# Antibody Fv variants against the bacterial ribonuclease VapC

Target, VapC: MIVDASAILAILLEESDGDAMEDKLLSPRQRHAMSPVNYLEAAVKADGLKDTRKGAELNNLLADFGIEIVVVTPEQALLAREAYKQFGKGNHPAKLNLGDCFAYALAKARREPLLFKGDDFRMTDIEAAI

Starting Fv: VH: QVQLQESGPGLVKPSETLSLTCTVSGFSMSEYLWHWVRQAPGKGLEWLGVINSEGDTGYNTPFTSRLTISVDTSKNQFSLKLSSVTAADTAVYYCARSGNVYFDHWGQGTLVTVSS VL: EIVLTQSPDFQSVTPKEKVTITCRASQSTLDFVHWYQQKPDQSPKLLIKHDSELESGIPSRFSGSGSGTDFTLTINSLEAEDAATYYCQQLYGGIYTFGQGTKLEIK

In silico complex, binder last:
Amino acid sequence: MIVDASAILAILLEESDGDAMEDKLLSPRQRHAMSPVNYLEAAVKADGLKDTRKGAELNNLLADFGIEIVVVTPEQALLAREAYKQFGKGNHPAKLNLGDCFAYALAKARREPLLFKGDDFRMTDIEAAI
Amino acid sequence: QVQLQESGPGLVKPSETLSLTCTVSGFSMSEYLWHWVRQAPGKGLEWLGVINSEGDTGYNTPFTSRLTISVDTSKNQFSLKLSSVTAADTAVYYCARSGNVYFDHWGQGTLVTVSS
Amino acid sequence: EIVLTQSPDFQSVTPKEKVTITCRASQSTLDFVHWYQQKPDQSPKLLIKHDSELESGIPSRFSGSGSGTDFTLTINSLEAEDAATYYCQQLYGGIYTFGQGTKLEIK
Repeated sequence: MIVDASAILAILLEESDGDAMEDKLLSPRQRHAMSPVNYLEAAVKADGLKDTRKGAELNNLLADFGIEIVVVTPEQALLAREAYKQFGKGNHPAKLNLGDCFAYALAKARREPLLFKGDDFRMTDIEAAI
Repeated sequence: QVQLQESGPGLVKPSETLSLTCTVSGFSMSEYLWHWVRQAPGKGLEWLGVINSEGDTGYNTPFTSRLTISVDTSKNQFSLKLSSVTAADTAVYYCARSGNVYFDHWGQGTLVTVSS
Repeated sequence: EIVLTQSPDFQSVTPKEKVTITCRASQSTLDFVHWYQQKPDQSPKLLIKHDSELESGIPSRFSGSGSGTDFTLTINSLEAEDAATYYCQQLYGGIYTFGQGTKLEIK
């Protein structure tokens, strides 16, 4: 399962749907992956919080859930470009930003569902994990 | 359990607007996509369009000029309006739910006949 | 734009036979194919999602496989209740596309 920044932040910040995200990540026998772009996106938000320990808590969550930060490949770059053309902010109701396009690209390349919060990816062709 | 029920007139005159409503019961409309699919007599399934709970839509290419899908989350309903109908629009109309890529729940369907 | 072409359009089959239905996409998109059963005068019902994953409550005689542009639905020991029309479906480019359908009838 591929993890978007919005899903891990929902857990870190104890948002109302964080429990559902957690339950999905604890499913047995699943390997999880995250794009480095989405990791940085989550880390920038966590490090910007008043509680300066949230950055370390983010890394602990990744370790606890077995979320691997994987490489960005040339295939993913091309898929991310197509995602932005088709679903990007200003082009489509999905309003994907640059970070979202790399979550899309990783999920598309691996043919795995994406765990995310909200409606960002539901109008795209990426399988929602929830 | 999620249940979907189509309602609306079964007979529409040519050149008029076909209008249907789907009532969703047993579940909130958020976090899902809501679709209209039709099936002409003796023919296959044809996807018409989709709406999310925020009112964002996507339409199949042949219908972009004639089709409007809308949602009313306070009533747990979404609706279809298809303008300038002809006999070719005679079909069973289904509402359906998806998480995004496949349809996991379907209404019973309602036949709409376009006839003078 | 994707076109899904099913084969055959129609097949008359004997109970207990193995039946294979094919779905060919006009191009490879990395998207999954999903399968639906529609019995006469009924709504479609999801059978298989993600090429090969059975939906809850679907009998194990149904299976799916495929990759790239070529996908199959298999019924390993046909039962009389399996007389229906079967559709494949794919989402690509914001468009949900169905195959034209395959009608199975019992001899």

None of these antibodies was made or assayed, so all structures and binding effects are predictions.

## 1. H:N100→Y

H:N100 in CDR-H3 lay against VapC's R122 and E127 and hydrogen-bonded to the backbone of I126 and A128. (H: and L: mark the heavy and light chains, each numbered sequentially; target residues have no prefix.) With tyrosine, predicted binding was weaker, and the starting Fv remained the baseline. No reliable pose emerged, but a bulky ring probably could not reproduce the small amide's backbone bonds.

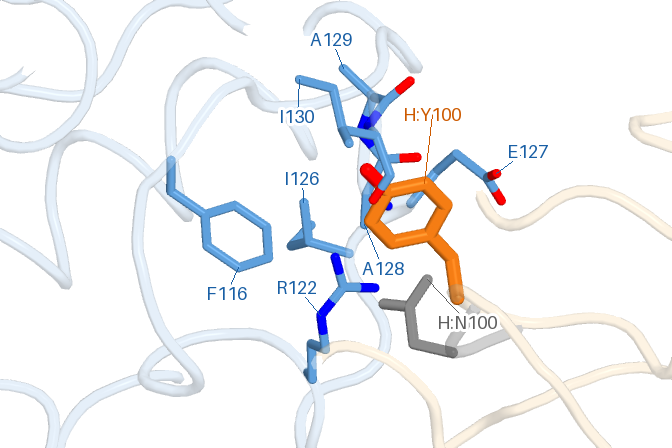
H:N100→Y overlaid on the baseline pose near R122, I126, E127 and A128, with the old side chain gray, the new one orange and target residues blue. Only one of the repeated predictions is pictured each time, with dashes for its possible hydrogen bonds; the discussion ignores those that don't recur across predictions.

## 2. H:E31→G

In CDR-H1, H:E31 made a backbone hydrogen bond to R122. The calculation disfavored glycine, and it was dropped. The variant could not be placed with confidence, leaving the cause unclear.

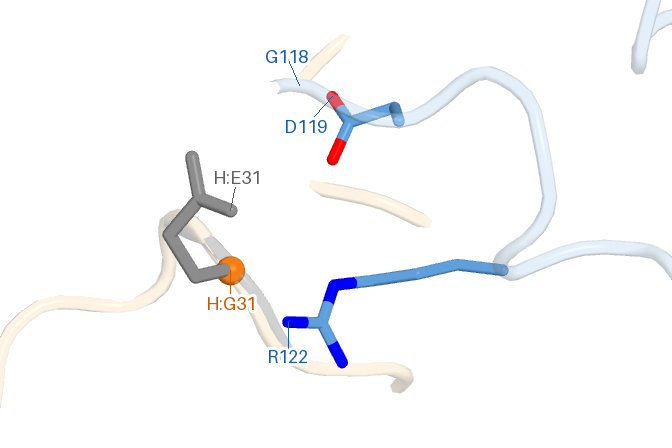
H:E31→G overlaid on the baseline pose beside G118, D119 and R122.

## 3. H:N52→M

H:N52 in CDR-H2 only grazed D119 and M123. The modelled interaction got stronger with methionine, and this variant became the baseline. H:M52 packed against both residues, although H:G99 lost its backbone bond to R122. The longer, nonpolar side chain likely filled space that asparagine had left open.

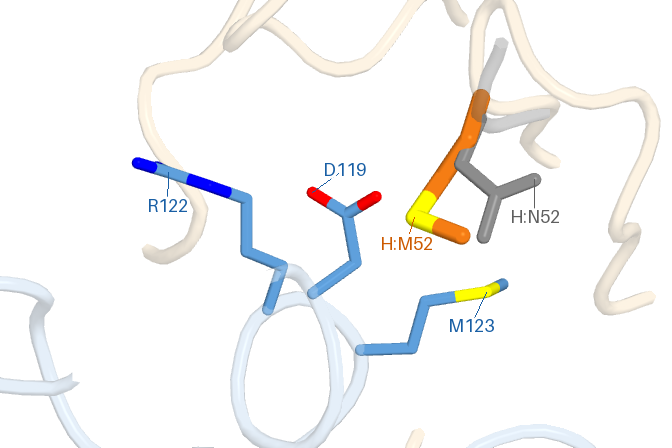
H:N52→M with target residues D119, R122 and M123.

## 4. H:E31→G

This substitution was repeated with H:M52 present, where H:E31 still bonded to R122 through its backbone. Predicted binding was essentially unchanged, so glutamate stayed. Glycine kept the bond, which needs no side chain. The contacts did not explain why the result differed from variant 2.

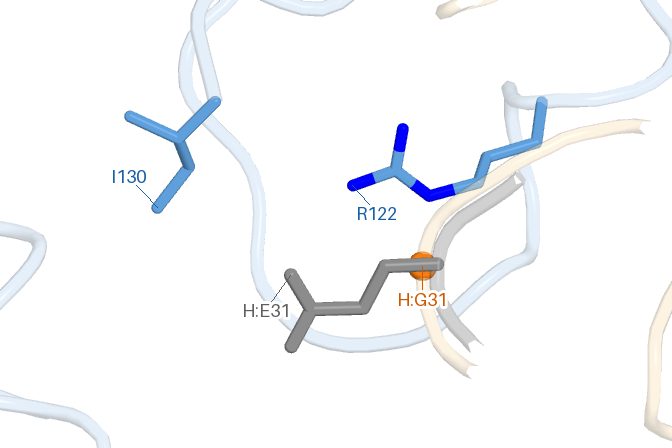
H:E31→G with target residues R122 and I130.

## 5. H:D56→V + L:H50→Y

H:D56 in CDR-H2 rested on P93, while L:H50 in CDR-L2 packed against E127 and hydrogen-bonded to it. The double variant was predicted to bind far worse and was discarded. Its pose was too uncertain to interpret. Tyrosine may have crowded E127, or branched valine may have fitted poorly beside P93, but neither substitution was tried alone.

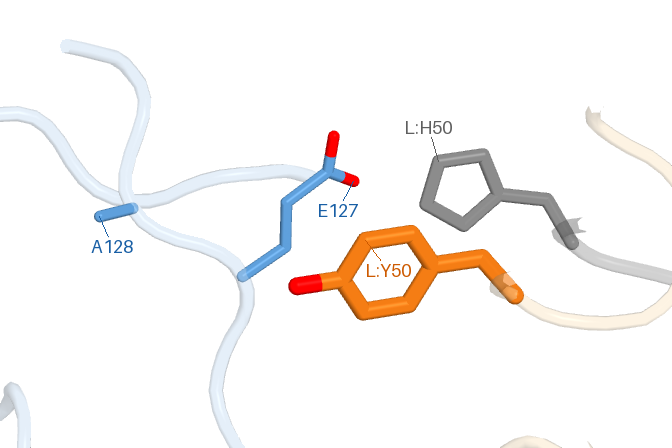
L:H50→Y with target residues E127 and A128.

## 6. L:F32→Y

The ring of L:F32 in CDR-L1 leaned on R111. The calculation showed no real preference, and the baseline stood. Tyrosine preserved the packing and added a hydrogen bond to the R111 backbone. That bond may only have repaid the cost of taking a hydroxyl out of water.

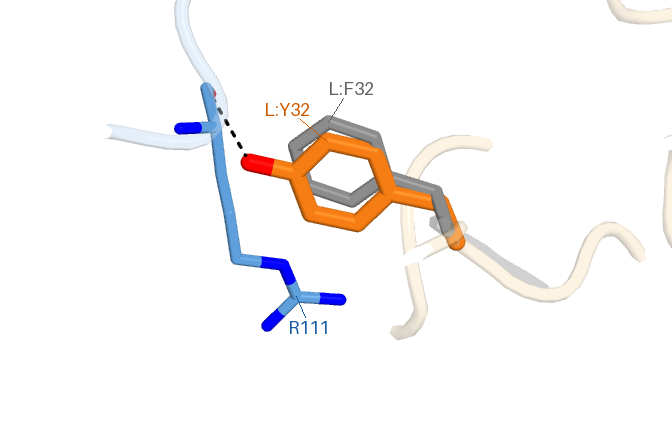
L:F32→Y beside target residue R111.

## 7. L:I95→V

L:I95 in CDR-L3 had no consistent contact with VapC. Valine left the modelled interaction about the same and was not kept. It made no lasting contact either, so the missing methyl group probably mattered little to the target.

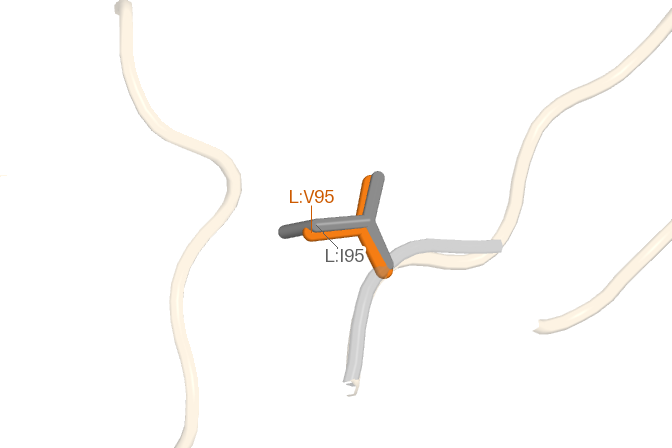
L:I95→V, with no target residue near enough to show.

## 8. H:E31→F

Here an aromatic ring replaced the glutamate whose backbone bonded to R122. This variant was predicted to bind about as well as the baseline and was set aside. H:F31 retained the bond and also packed against R122, which suggests that extra side-chain contact here was worth little.

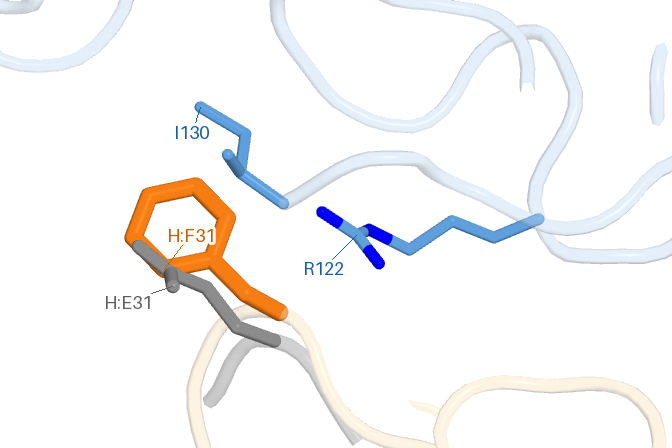
H:E31→F with target residues R122 and I130.

## 9. H:G58→Y

H:G58 in CDR-H2 made only marginal contact with M123. Tyrosine was favored by the calculation and joined H:M52 in the baseline. Its ring reached the target's H92, and the H:G99 backbone bond to R122 returned. The gain plausibly came from aromatic packing on a histidine beyond glycine's reach, perhaps helped by the restored bond.

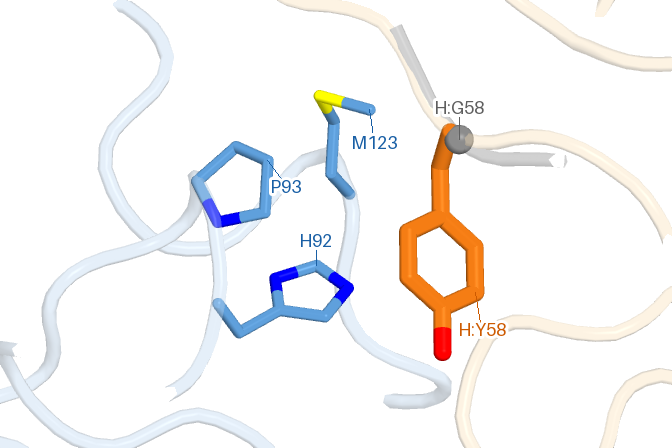
H:G58→Y with target residues H92, P93 and M123.

## 10. H:V101→T

H:V101 in CDR-H3 sat against E127. Predicted binding was much weaker with threonine, so valine stayed. H:T101 touched D125 and E127 and hydrogen-bonded to the latter, while L:D31 gained packing on D125. However, neighboring H:N100 lost its bonds to the backbone of T124 and A128. A likely reading is that the new polar contact shifted the loop and cost more valuable bonds next door.

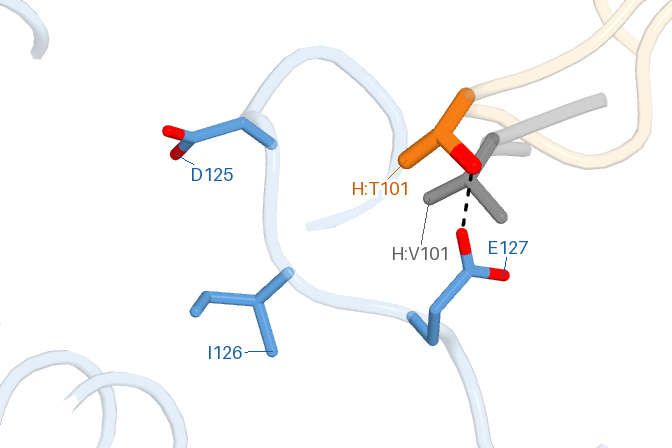
H:V101→T with target residues D125, I126 and E127.

## 11. H:E31→G + L:F32→Y

In the baseline, H:E31 had its backbone bond to R122 and L:F32 lay against R111. With both replaced, the modelled interaction got stronger, and the pair was carried forward. H:G31 kept its bond, while L:Y32 packed on R111 and bonded to its backbone.

Neither substitution had helped alone, though those variants lacked H:Y58. Small benefits from the extra bond and from removing a negative charge in the vicinity of D119 may have added up, but the credit could not be assigned to either.

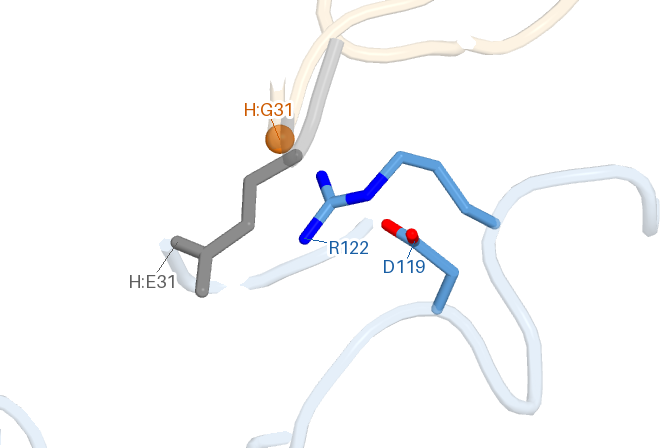
H:E31→G with target residues D119 and R122.

## 12. H:G31→D + L:L91→K

H:G31 bonded to R122 through its backbone, and L:L91 in CDR-L3 packed against D125. The calculation strongly disfavored this pair, leaving the baseline as it was. H:D31 kept the bond but brought a negative charge close to D119. L:K91 contacted T124 and D125 and bonded to the backbone of R122 and T124. Meanwhile, H:L33 lost its packing on M123, and H:N100 lost its bond to A128. Lysine may have intruded on the stretch held by H:N100, although its effect was not isolated.

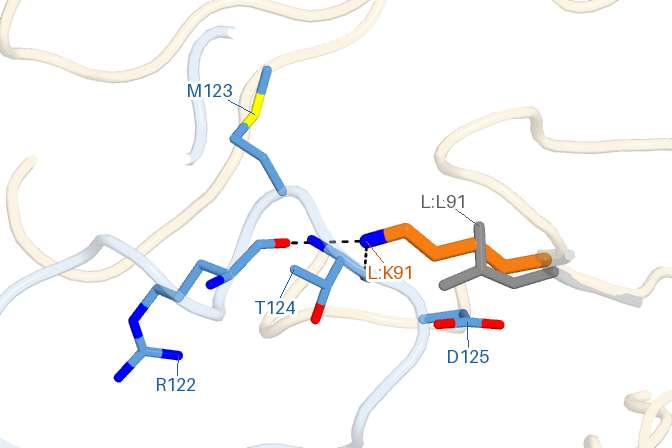
L:L91→K with target residues R122, M123, T124 and D125.

## 13. H:G31→D + L:D31→N

The same heavy-chain substitution, at the backbone contact with R122, was paired with one in CDR-L1. There, L:D31 formed a salt bridge with K108 but sat near the like-charged D125. Predicted binding hardly moved, and neither substitution was adopted.

H:D31 again kept its bond and lay close to D119. L:N31 hydrogen-bonded to both K108 and D125. L:T29 gained a backbone bond to K108, and L:G93 lost one to D125. These gains and losses probably canceled. Since H:D31 was tolerated here, lysine looked the likelier cause of the drop in variant 12.

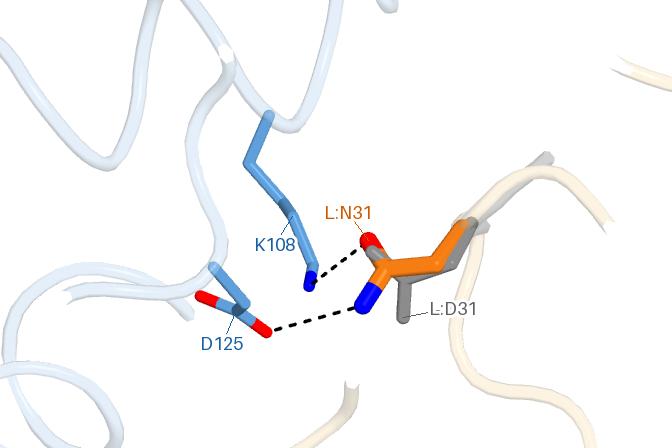
L:D31→N with target residues K108 and D125.

## 14. H:L33→W + L:L30→I

H:L33 in CDR-H1 packed against R122 and M123. L:L30 in CDR-L1 touched the target's L79 and K108 and made a backbone bond to R111. The modelled interaction got far weaker, and both leucines were retained. No dependable pose was available to show why. Tryptophan may have been too large, or isoleucine's branching may have disturbed its loop.

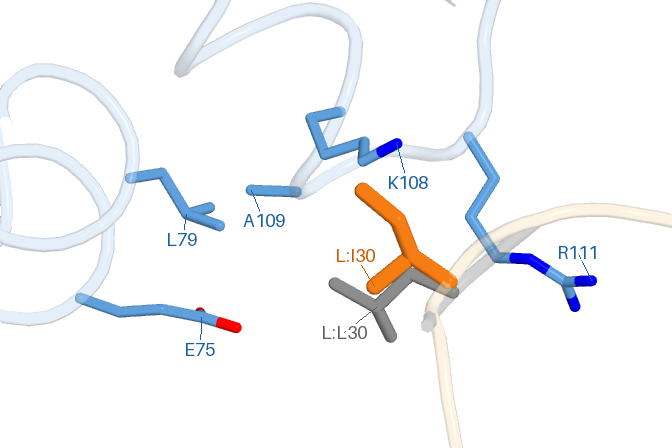
L:L30→I overlaid on the baseline pose near target residues L79, K108 and R111.

## The best design and what the predictions favor

Variant 11 was the best overall. It carried H:E31→G + H:N52→M + H:G58→Y + L:F32→Y and was predicted to bind far better than the starting Fv, with moderate confidence in the modelled interface.

Final Fv: VH: QVQLQESGPGLVKPSETLSLTCTVSGFSMSGYLWHWVRQAPGKGLEWLGVIMSEGDTYYNTPFTSRLTISVDTSKNQFSLKLSSVTAADTAVYYCARSGNVYFDHWGQGTLVTVSS VL: EIVLTQSPDFQSVTPKEKVTITCRASQSTLDYVHWYQQKPDQSPKLLIKHDSELESGIPSRFSGSGSGTDFTLTINSLEAEDAATYYCQQLYGGIYTFGQGTKLEIK

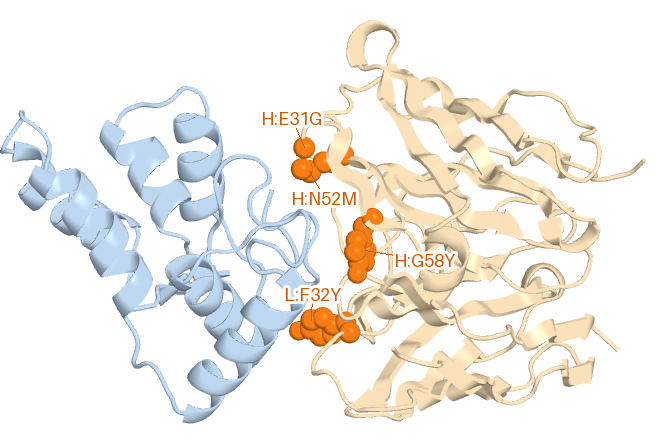
The final complex, with VapC pale blue, the Fv pale orange and side chains that differ from the start shown as orange spheres.

The predictions favored a binder that held the VapC loop from R122 to A128 by its backbone. The small amide of H:N100 did this through R122, T124, I126 and A128. Around it, medium-sized nonpolar side chains supplied packing: H:L33 on R122 and M123, H:V101 on E127, and L:L91 on D125. L:H50 added a hydrogen bond to E127.

In CDR-H2, the calculation preferred side chains long enough to reach the target, with methionine at H:52 against D119 and M123, and tyrosine at H:58 against the target's H92. On the light-chain side, the best model paired L:D31 with K108 and L:D51 with R111, with L:L30 and L:Y32 packing alongside. Glycine at H:31 and tyrosine at L:32 were favored only in the variant that combined them.

The predictions argued against a bulky ring at H:100 and a polar threonine at H:101. Lysine at L:91, H:D56→V + L:H50→Y, and H:L33→W + L:L30→I also looked worth avoiding, though that evidence came only from paired substitutions. Both variants that gained new hydrogen bonds while H:N100 lost its hold on A128 were predicted to bind far worse.